The target is small nuclear ribonucleoprotein Sm D3 from Tremellomycetes.

Target sequence: MANLGVPVKLLHESLGHVITVELKTGEMYRGKLMEAEDSLNIALREITVTARDGRVSQLEQVYIRGSMIRFIIVPDLLANAPM

Starting nanobody (VHH), numbered sequentially along the chain: QVQLQESGGGLVQAGGSLRLSCAASGNIFSFFAVGWYRQAPGKERELVASIYRGGSTDYADSVKGRFTISRDNAKNTVYLQMNSLKPEDTAVYYCAATPRRMIRVGGELRPLYDYWGQGTQVTVSS

The two are predicted to dock like this:
Amino acid sequence: MANLGVPVKLLHESLGHVITVELKTGEMYRGKLMEAEDSLNIALREITVTARDGRVSQLEQVYIRGSMIRFIIVPDLLANAPM
Amino acid sequence: QVQLQESGGGLVQAGGSLRLSCAASGNIFSFFAVGWYRQAPGKERELVASIYRGGSTDYADSVKGRFTISRDNAKNTVYLQMNSLKPEDTAVYYCAATPRRMIRVGGELRPLYDYWGQGTQVTVSS
Repeated sequence: MANLGVPVKLLHESLGHVITVELKTGEMYRGKLMEAEDSLNIALREITVTARDGRVSQLEQVYIRGSMIRFIIVPDLLANAPM
Repeated sequence: QVQLQESGGGLVQAGGSLRLSCAASGNIFSFFAVGWYRQAPGKERELVASIYRGGSTDYADSVKGRFTISRDNAKNTVYLQMNSLKPEDTAVYYCAATPRRMIRVGGELRPLYDYWGQGTQVTVSS
């Protein structure tokens, strides 16, 4: 397997930290990563959603199918252990 | 703007070793991922090795056991140690880096590299 799942492992290392996910629809979800599956399905909490037109809204939780994801922006340096 | 500069390429006999360096104008240890790519004449650019800010590494099957990617945060530099070189390793080698982005392509997640170096030639004679 040429891609041995290192990016998925790094996503798991972001558990408990804030990430940003851009969907294929152009919406951006910024929230705390609570679950990450090997298939890239993820659960976020305390989310700020930015629509393609720039409108901002809030969600308490969301489950995002991996097939909808275009980009993931990982946290800045992980200076401390996960909370 | 971050600039990447490769060095350490050259001509070497098969079985020999070279160490490539990728020096950054910015803080390279803050990057999520740094990778080495290579491109042989008439071939597509291919990933050789990646190092992630958590210390994990990933290698192409063709170089596993022979190449080692590492970094020196004090020198702001990423290295590719290439041992047991073969003529098939002849290529221009490029350093690439991303501060934080991953992209989903073909159902897989991989780094989306924002910055690229100019390349350094590695030639392995038989």

All structures and changes in binding described here are predictions, and none has been measured.

The first round makes the substitutions F32L+R53N. In the binder's CDR1, Phe32 rests on target Leu10 and Val74, while Arg53 in CDR2 touches target Leu77 and hydrogen-bonds to the Pro75 backbone. Computed binding goes up, and both substitutions are kept. Leu32 retains only Leu10, and Asn53 merely grazes target Leu78 and Ala79. Binder Arg101 gains a contact with target Ile73, but other packing is lost, so the contacts do not readily explain the gain.

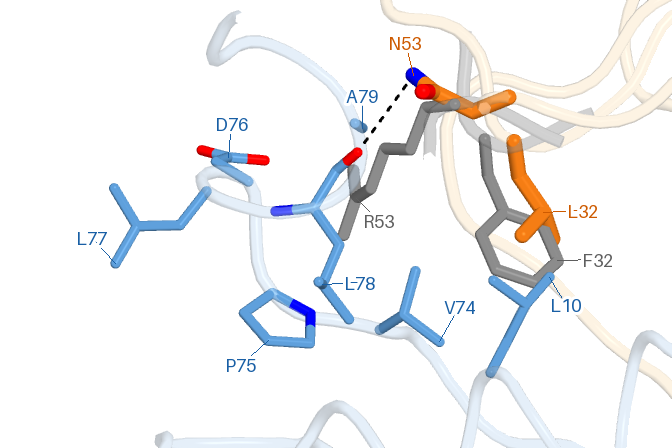
R53N and F32L are shown near target Leu10, Val74 and Pro75, with old side chains gray, new ones orange and target residues blue. Throughout, dashed lines are the polar contacts of just the one model drawn; the description keeps to bonds found in a majority of the models.

Round 2 tries Y52N+P99E+R100Y+L109K. Binder Tyr52 lies against target Val6 and Pro7. In CDR3, Pro99 has no stable partner, Leu109 touches target Pro7, Leu40 and Ile72, and Arg100 runs along target Ile73, pairing backbones with Val74 and forming a salt bridge with Asp76. Predicted affinity is far lower, and the set is discarded. The variant cannot be placed reliably on the target. Lost hydrophobic packing is a plausible cause, but no single substitution can be blamed.

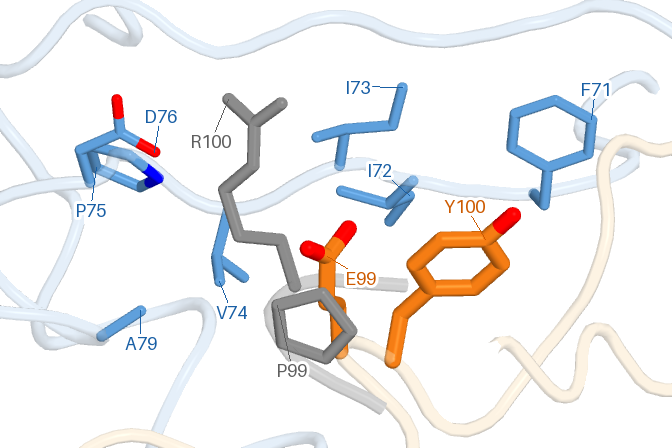
R100Y and P99E are shown with the variant laid onto the earlier design's pose, beside target Ile73, Val74 and Asp76.

In round 3, R100F+M102V replaces the same arginine along with binder Met102, which touches target Pro7 and pairs its backbone with Ile72. The pair is computed to be strongly unfavorable and is dropped. No dependable binding geometry emerges. Both new residues could still form backbone hydrogen bonds, which suggests that at least one original side chain matters.

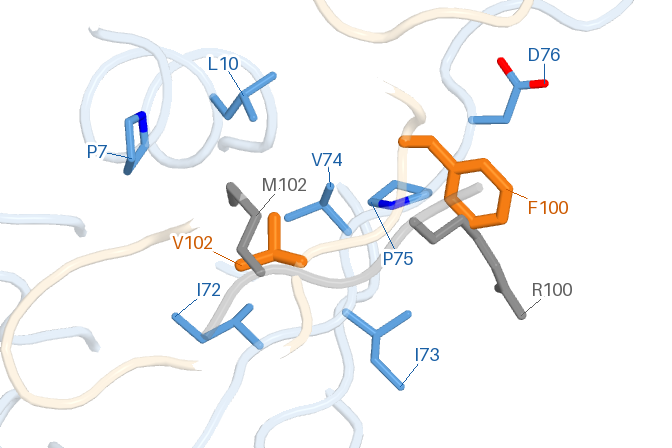
R100F and M102V appear with target Pro7, Ile72, Val74 and Asp76.

Round 4 combines F31Y+Y52V+N53Q+R100L. Binder Phe31 has no lasting contact and Asn53 only marginal ones, whereas Tyr52 covers target Val6 and Pro7, and Arg100 engages target Ile73, Val74 and Asp76. The modelled interface deteriorates severely, and nothing is kept. Again the placement is uncertain. Removal of Arg100 is common to rounds 2 to 4, making it the leading suspect.

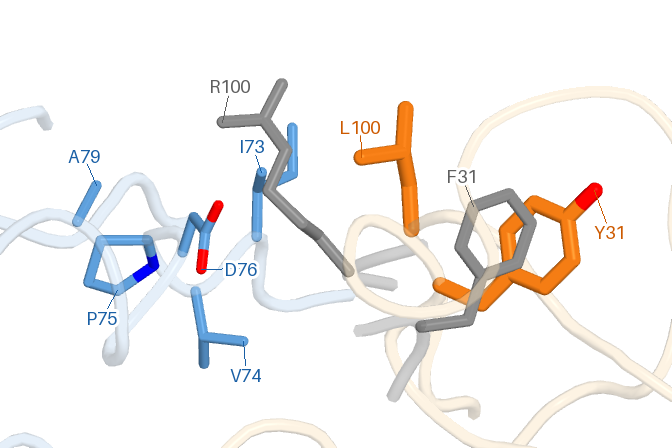
R100L and F31Y are drawn beside target Ile73, Val74 and Asp76.

Round 5 makes the single reversion N53R, where the binder's asparagine brushes target Leu78 and Ala79. Predicted affinity is higher, so the best design so far now carries only F32L. Arg53 regains its hydrogen bond to the target's Pro75 backbone, probably because the longer side chain can reach it. Binder Tyr52 and Leu109 also pick up target Leu10 and Leu11, respectively. By implication, F32L was the useful half of round 1.

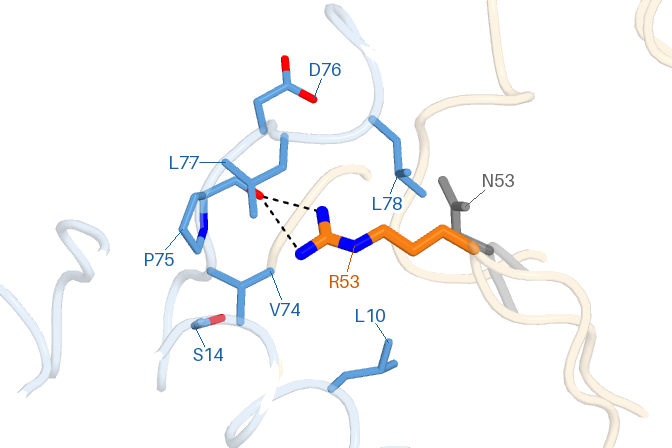
N53R is shown with target Pro75, Asp76 and Leu77.

Round 6 introduces F29A+Y52P+G54L. Binder Phe29 skims target Leu78, Tyr52 covers the target's helical Val6, Pro7 and Leu10, and Gly54 has no regular partner. Computed binding goes down, and the set is rejected. Leu54 reaches target Lys9 and Leu10, but Ala29 and Pro52 hold nothing, and the binder shifts, losing the Arg53 hydrogen bond. The new leucine may be unable to replace a broad aromatic ring against the helix.

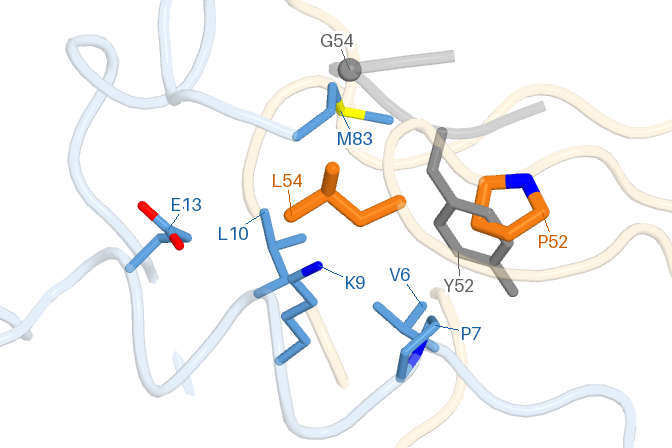
Y52P and G54L appear beside target Val6, Pro7, Lys9 and Leu10.

Round 7 tests S30R, at a CDR1 serine that lies against target Leu78 and Ala79. The substitution is predicted to be harmless but brings no gain, and is not adopted. Arg30 keeps only the Leu78 contact, suggesting that this edge of the site simply has room for a long side chain.

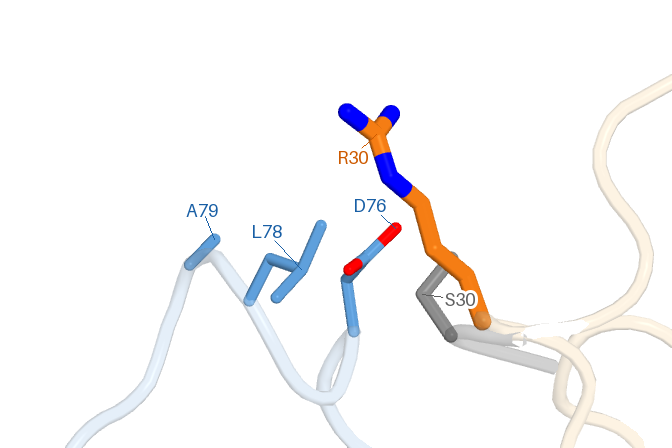
S30R is drawn with target Asp76, Leu78 and Ala79.

Round 8 makes R100W, replacing the binder arginine that lies along target Ile73, Val74 and Asp76. Computed binding goes down sharply, and arginine stays. The variant has no trustworthy pose, and this time one substitution is responsible. With tyrosine, phenylalanine and leucine also appearing in poor variants, the position seems to need more than hydrophobic bulk: arginine offers a flexible stem for packing and a positive tip near the target's Asp76.

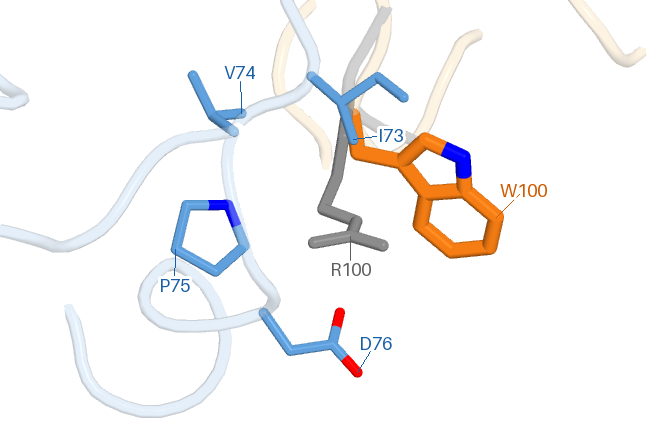
R100W is shown against target Ile73 through Asp76.

Round 9 applies S30R+S56M+R101K. Binder Ser30 touches target Leu78 and Ala79, Ser56 touches target Val6, and Arg101 leans on target Ile73. The modelled interface improves, and all three are carried forward. Met56 stays on Val6, Arg30 lightly meets target Asp76 and Leu78, and Lys101 grazes target Ile72 and Ile73. Binder Arg100 gains a hydrogen bond to the target's Val74 backbone. Since S30R alone was neutral, the benefit probably involves the other substitutions or their combination.

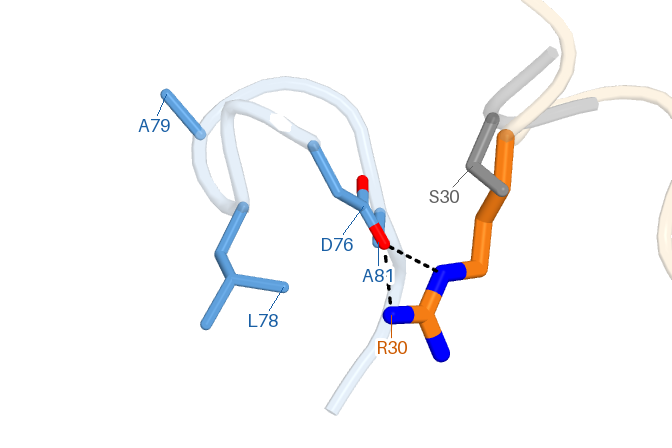
S30R appears near target Asp76, Leu78, Ala79 and Ala81.

In round 10, F29S+G54N+M56S alters binder Phe29, now on target Ala81, the unengaged Gly54, and Met56, on target Val6. Predicted affinity is essentially unchanged, and the best design so far stands. Ser29 brushes target Leu78, Asn54 meets target Leu10, and Ser56 still reaches Val6. Methionine thus seems dispensable, although opposing effects could cancel.

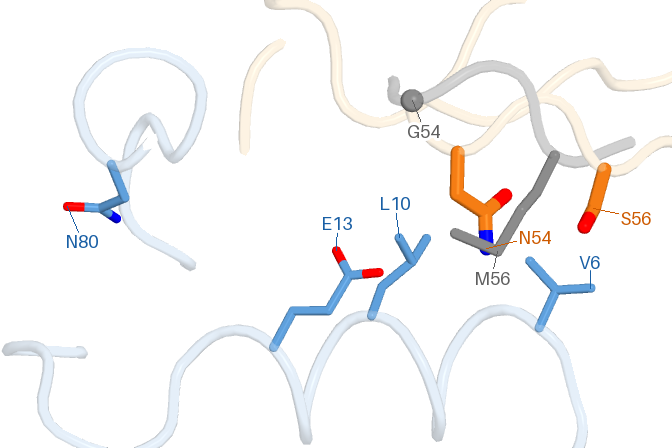
M56S and G54N are drawn with target Val6, Leu10 and Glu13.

Round 11 makes M102L+R104Q+L109V in CDR3. Met102 and Leu109 share target Pro7 and Leu11, with Leu109 also on Leu40 and Ile72. Binder Arg104, though near the target's like-charged Lys24, lies across Leu40, Gly66, Ser67 and Ile69 and hydrogen-bonds to the backbones of Gly66 and Arg70. The set is predicted to be very harmful and is discarded. In a shifted pose, Gln104 holds only target Leu40 and the Ser39 backbone. Leu102 trades target Pro7 for Val74, and Val109 trades target Leu11 and Ile72 for Val8. The shorter side chains probably seat the loop poorly, outweighing any relief of charge repulsion.

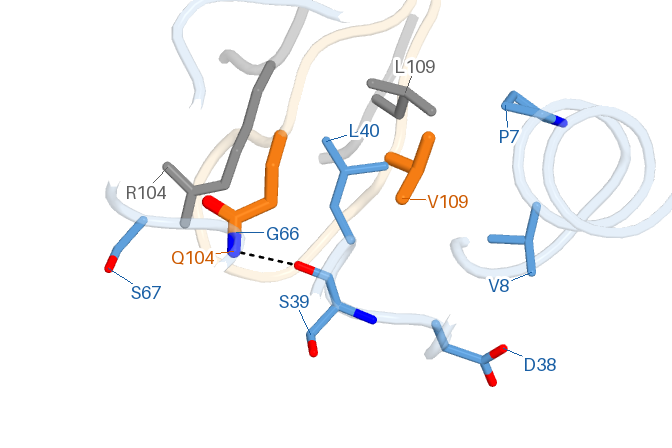
R104Q and L109V are shown among target Pro7, Ser39, Leu40 and Gly66.

Round 12 isolates F29S, removing the binder ring that touches target Ala81. Computed binding stays about level, and phenylalanine remains. Ser29 just reaches target Leu77, while binder Arg30 settles onto target Leu78. The ring appears to contribute little that cannot be replaced.

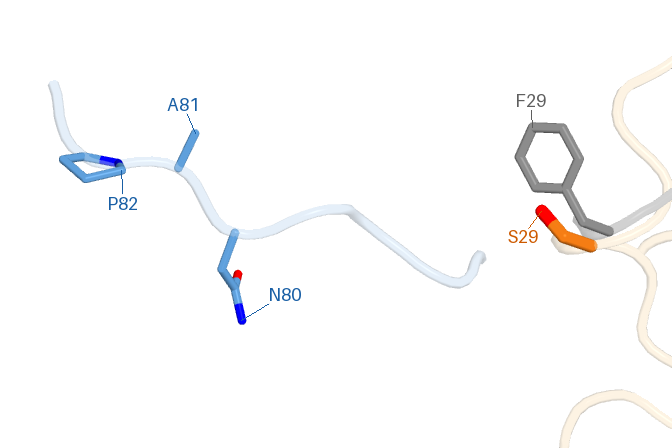
F29S appears beside target Asn80, Ala81 and Pro82.

Round 13 tests L112S, at a CDR3 leucine with no persistent target contact in the best design so far. The substitution is computed to be favorable and is kept. Ser112 has no partner either, but binder Phe29 and Arg30 gain packing against target Leu78, as does Lys101 against target Phe71. The effect is presumably indirect, perhaps through the way CDR3 sits.

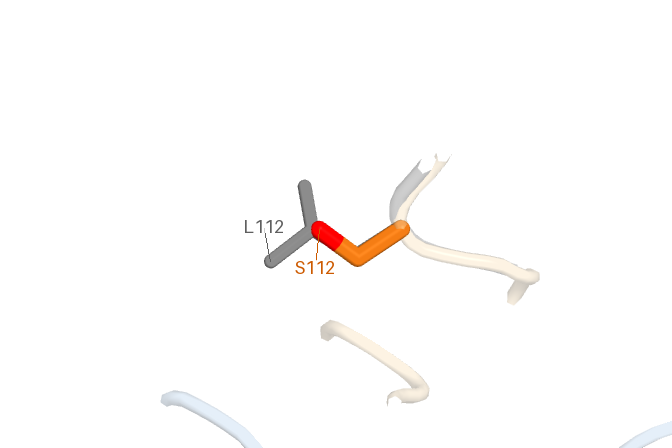
L112S is shown with no target residue close enough to draw.

Round 14 pairs Y52Q+L109I. Binder Tyr52 covers target Val6, Pro7 and Leu10, and Leu109 nestles among target Pro7, Leu11, Leu40 and Ile72. Predicted affinity is much lower, and neither is retained. With no reliable structure, the cause is uncertain: losing the ring, moving the aliphatic branch nearer the backbone, or both could spoil the fit around the target helix.

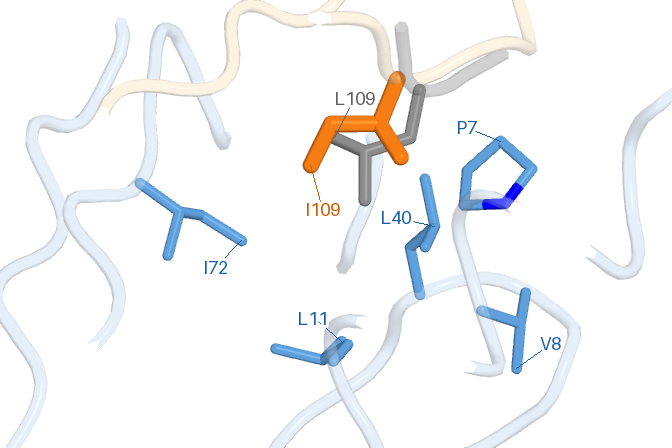
L109I is drawn with target Pro7, Leu11, Leu40 and Ile72.

Round 15 brings R53V+M56L+I103Y. Binder Arg53 bonds to the target's Pro75 backbone and touches Leu77, Met56 meets target Val6, and Ile103 rests on target Phe71. The modelled interface deteriorates greatly, so the set is dropped. Leu56 preserves its contact, but Val53 only skims target Leu10, and Tyr103 scarcely meets target Arg70 and Phe71. The lost hydrogen bond, consistent with round 5, and looser packing on the strand are likely contributors.

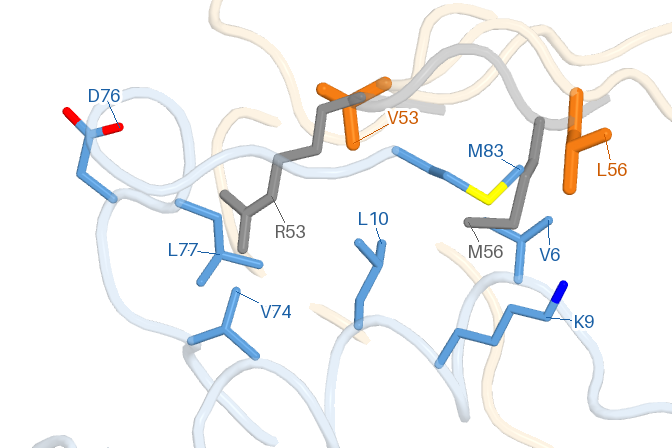
R53V and M56L appear with target Val6, Leu10 and Leu77.

Round 16 tries R30S+R53S+M102L+R104I. Binder Arg30 now forms a salt bridge with target Asp76, Arg53 and Arg104 bond to the target backbone at Pro75 and Gly66, and Met102 covers target Pro7 and Leu11. Computed binding goes down, and the variant is set aside. Ser30 loses the salt bridge, Ser53 bonds instead to the target's Leu78 backbone, and Leu102 again leaves Pro7 for target Val74. Ile104 touches target Leu40 and Ile69 without hydrogen bonding. Nonpolar contact seems not to make up for the lost polar interactions.

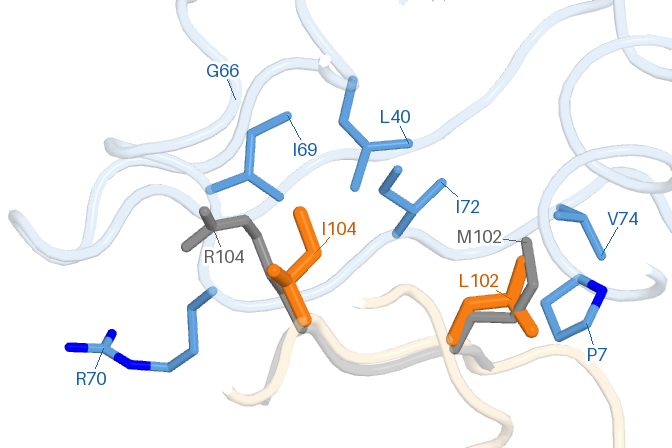
R104I and M102L are shown near target Pro7, Leu40, Ile69 and Val74.

Round 17 makes F29L+G54P+T98A+D114E. Of these binder residues, only Phe29 has a consistent partner, target Leu78. The set is predicted to be helpful and is kept. The binder shifts, with Pro54 on target Leu10, Leu29 just grazing Leu78, and Arg53 forming a salt bridge with target Glu13, while binder Tyr52 and Arg104 give up some packing. The new contacts between CDR2 and the helix may explain the gain, but no substitution can be credited alone.

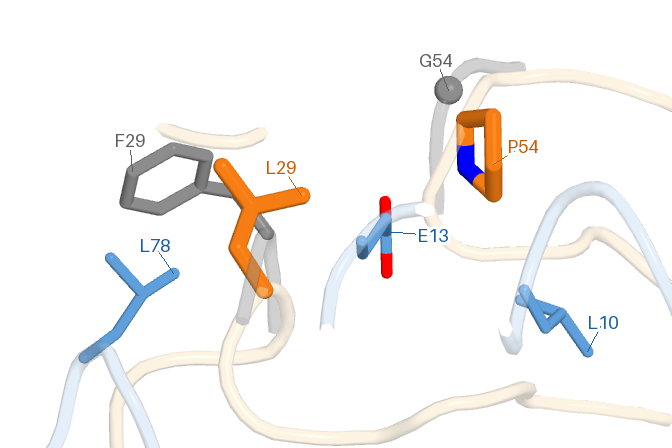
G54P and F29L are shown with the old binder laid onto the new pose, near target Leu10, Glu13 and Leu78.

The best design overall comes from round 17 and carries F29L+S30R+F32L+G54P+S56M+T98A+R101K+L112S+D114E. Its predicted affinity is far higher than that of the start, and its interface is modelled with confidence.

Final sequence: QVQLQESGGGLVQAGGSLRLSCAASGNILRFLAVGWYRQAPGKERELVASIYRPGMTDYADSVKGRFTISRDNAKNTVYLQMNSLKPEDTAVYYCAAAPRKMIRVGGELRPSYEYWGQGTQVTVSS

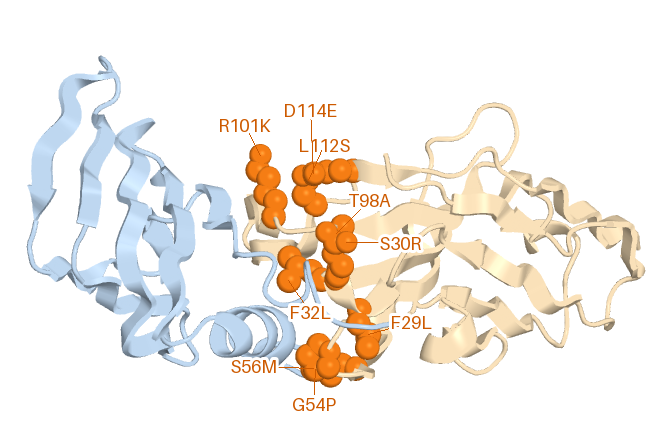
The whole final complex is shown with the target pale blue, the binder pale orange and the side chains that differ from the start as orange spheres.

Against this target, the predictions favor a CDR3 whose positions 100, 102 and 104 pair backbones with target Val74, Ile72 and Arg70. Arginine at binder position 100 is the clearest preference. Flexible Met102, hydrogen-bonding Arg104, aliphatic Ile103 on target Phe71, and Leu109 against target Pro7 and Leu40 also appear worth keeping, although they were only changed alongside other residues.

Facing the target helix, the predictions favor leucine over phenylalanine at binder position 32, aromatic Tyr52 over target Val6 and Leu10, and a long, positive Arg53 that can reach target Glu13 or the Pro75 backbone. Binder positions 29, 30, 54 and 56 look more tolerant, and serine is preferred to leucine at 112. The changes to avoid, by these predictions, are hydrophobic replacements for Arg100 and combinations that remove the Tyr52 ring or shorten and reshape the contacting side chains at positions 102, 104 and 109.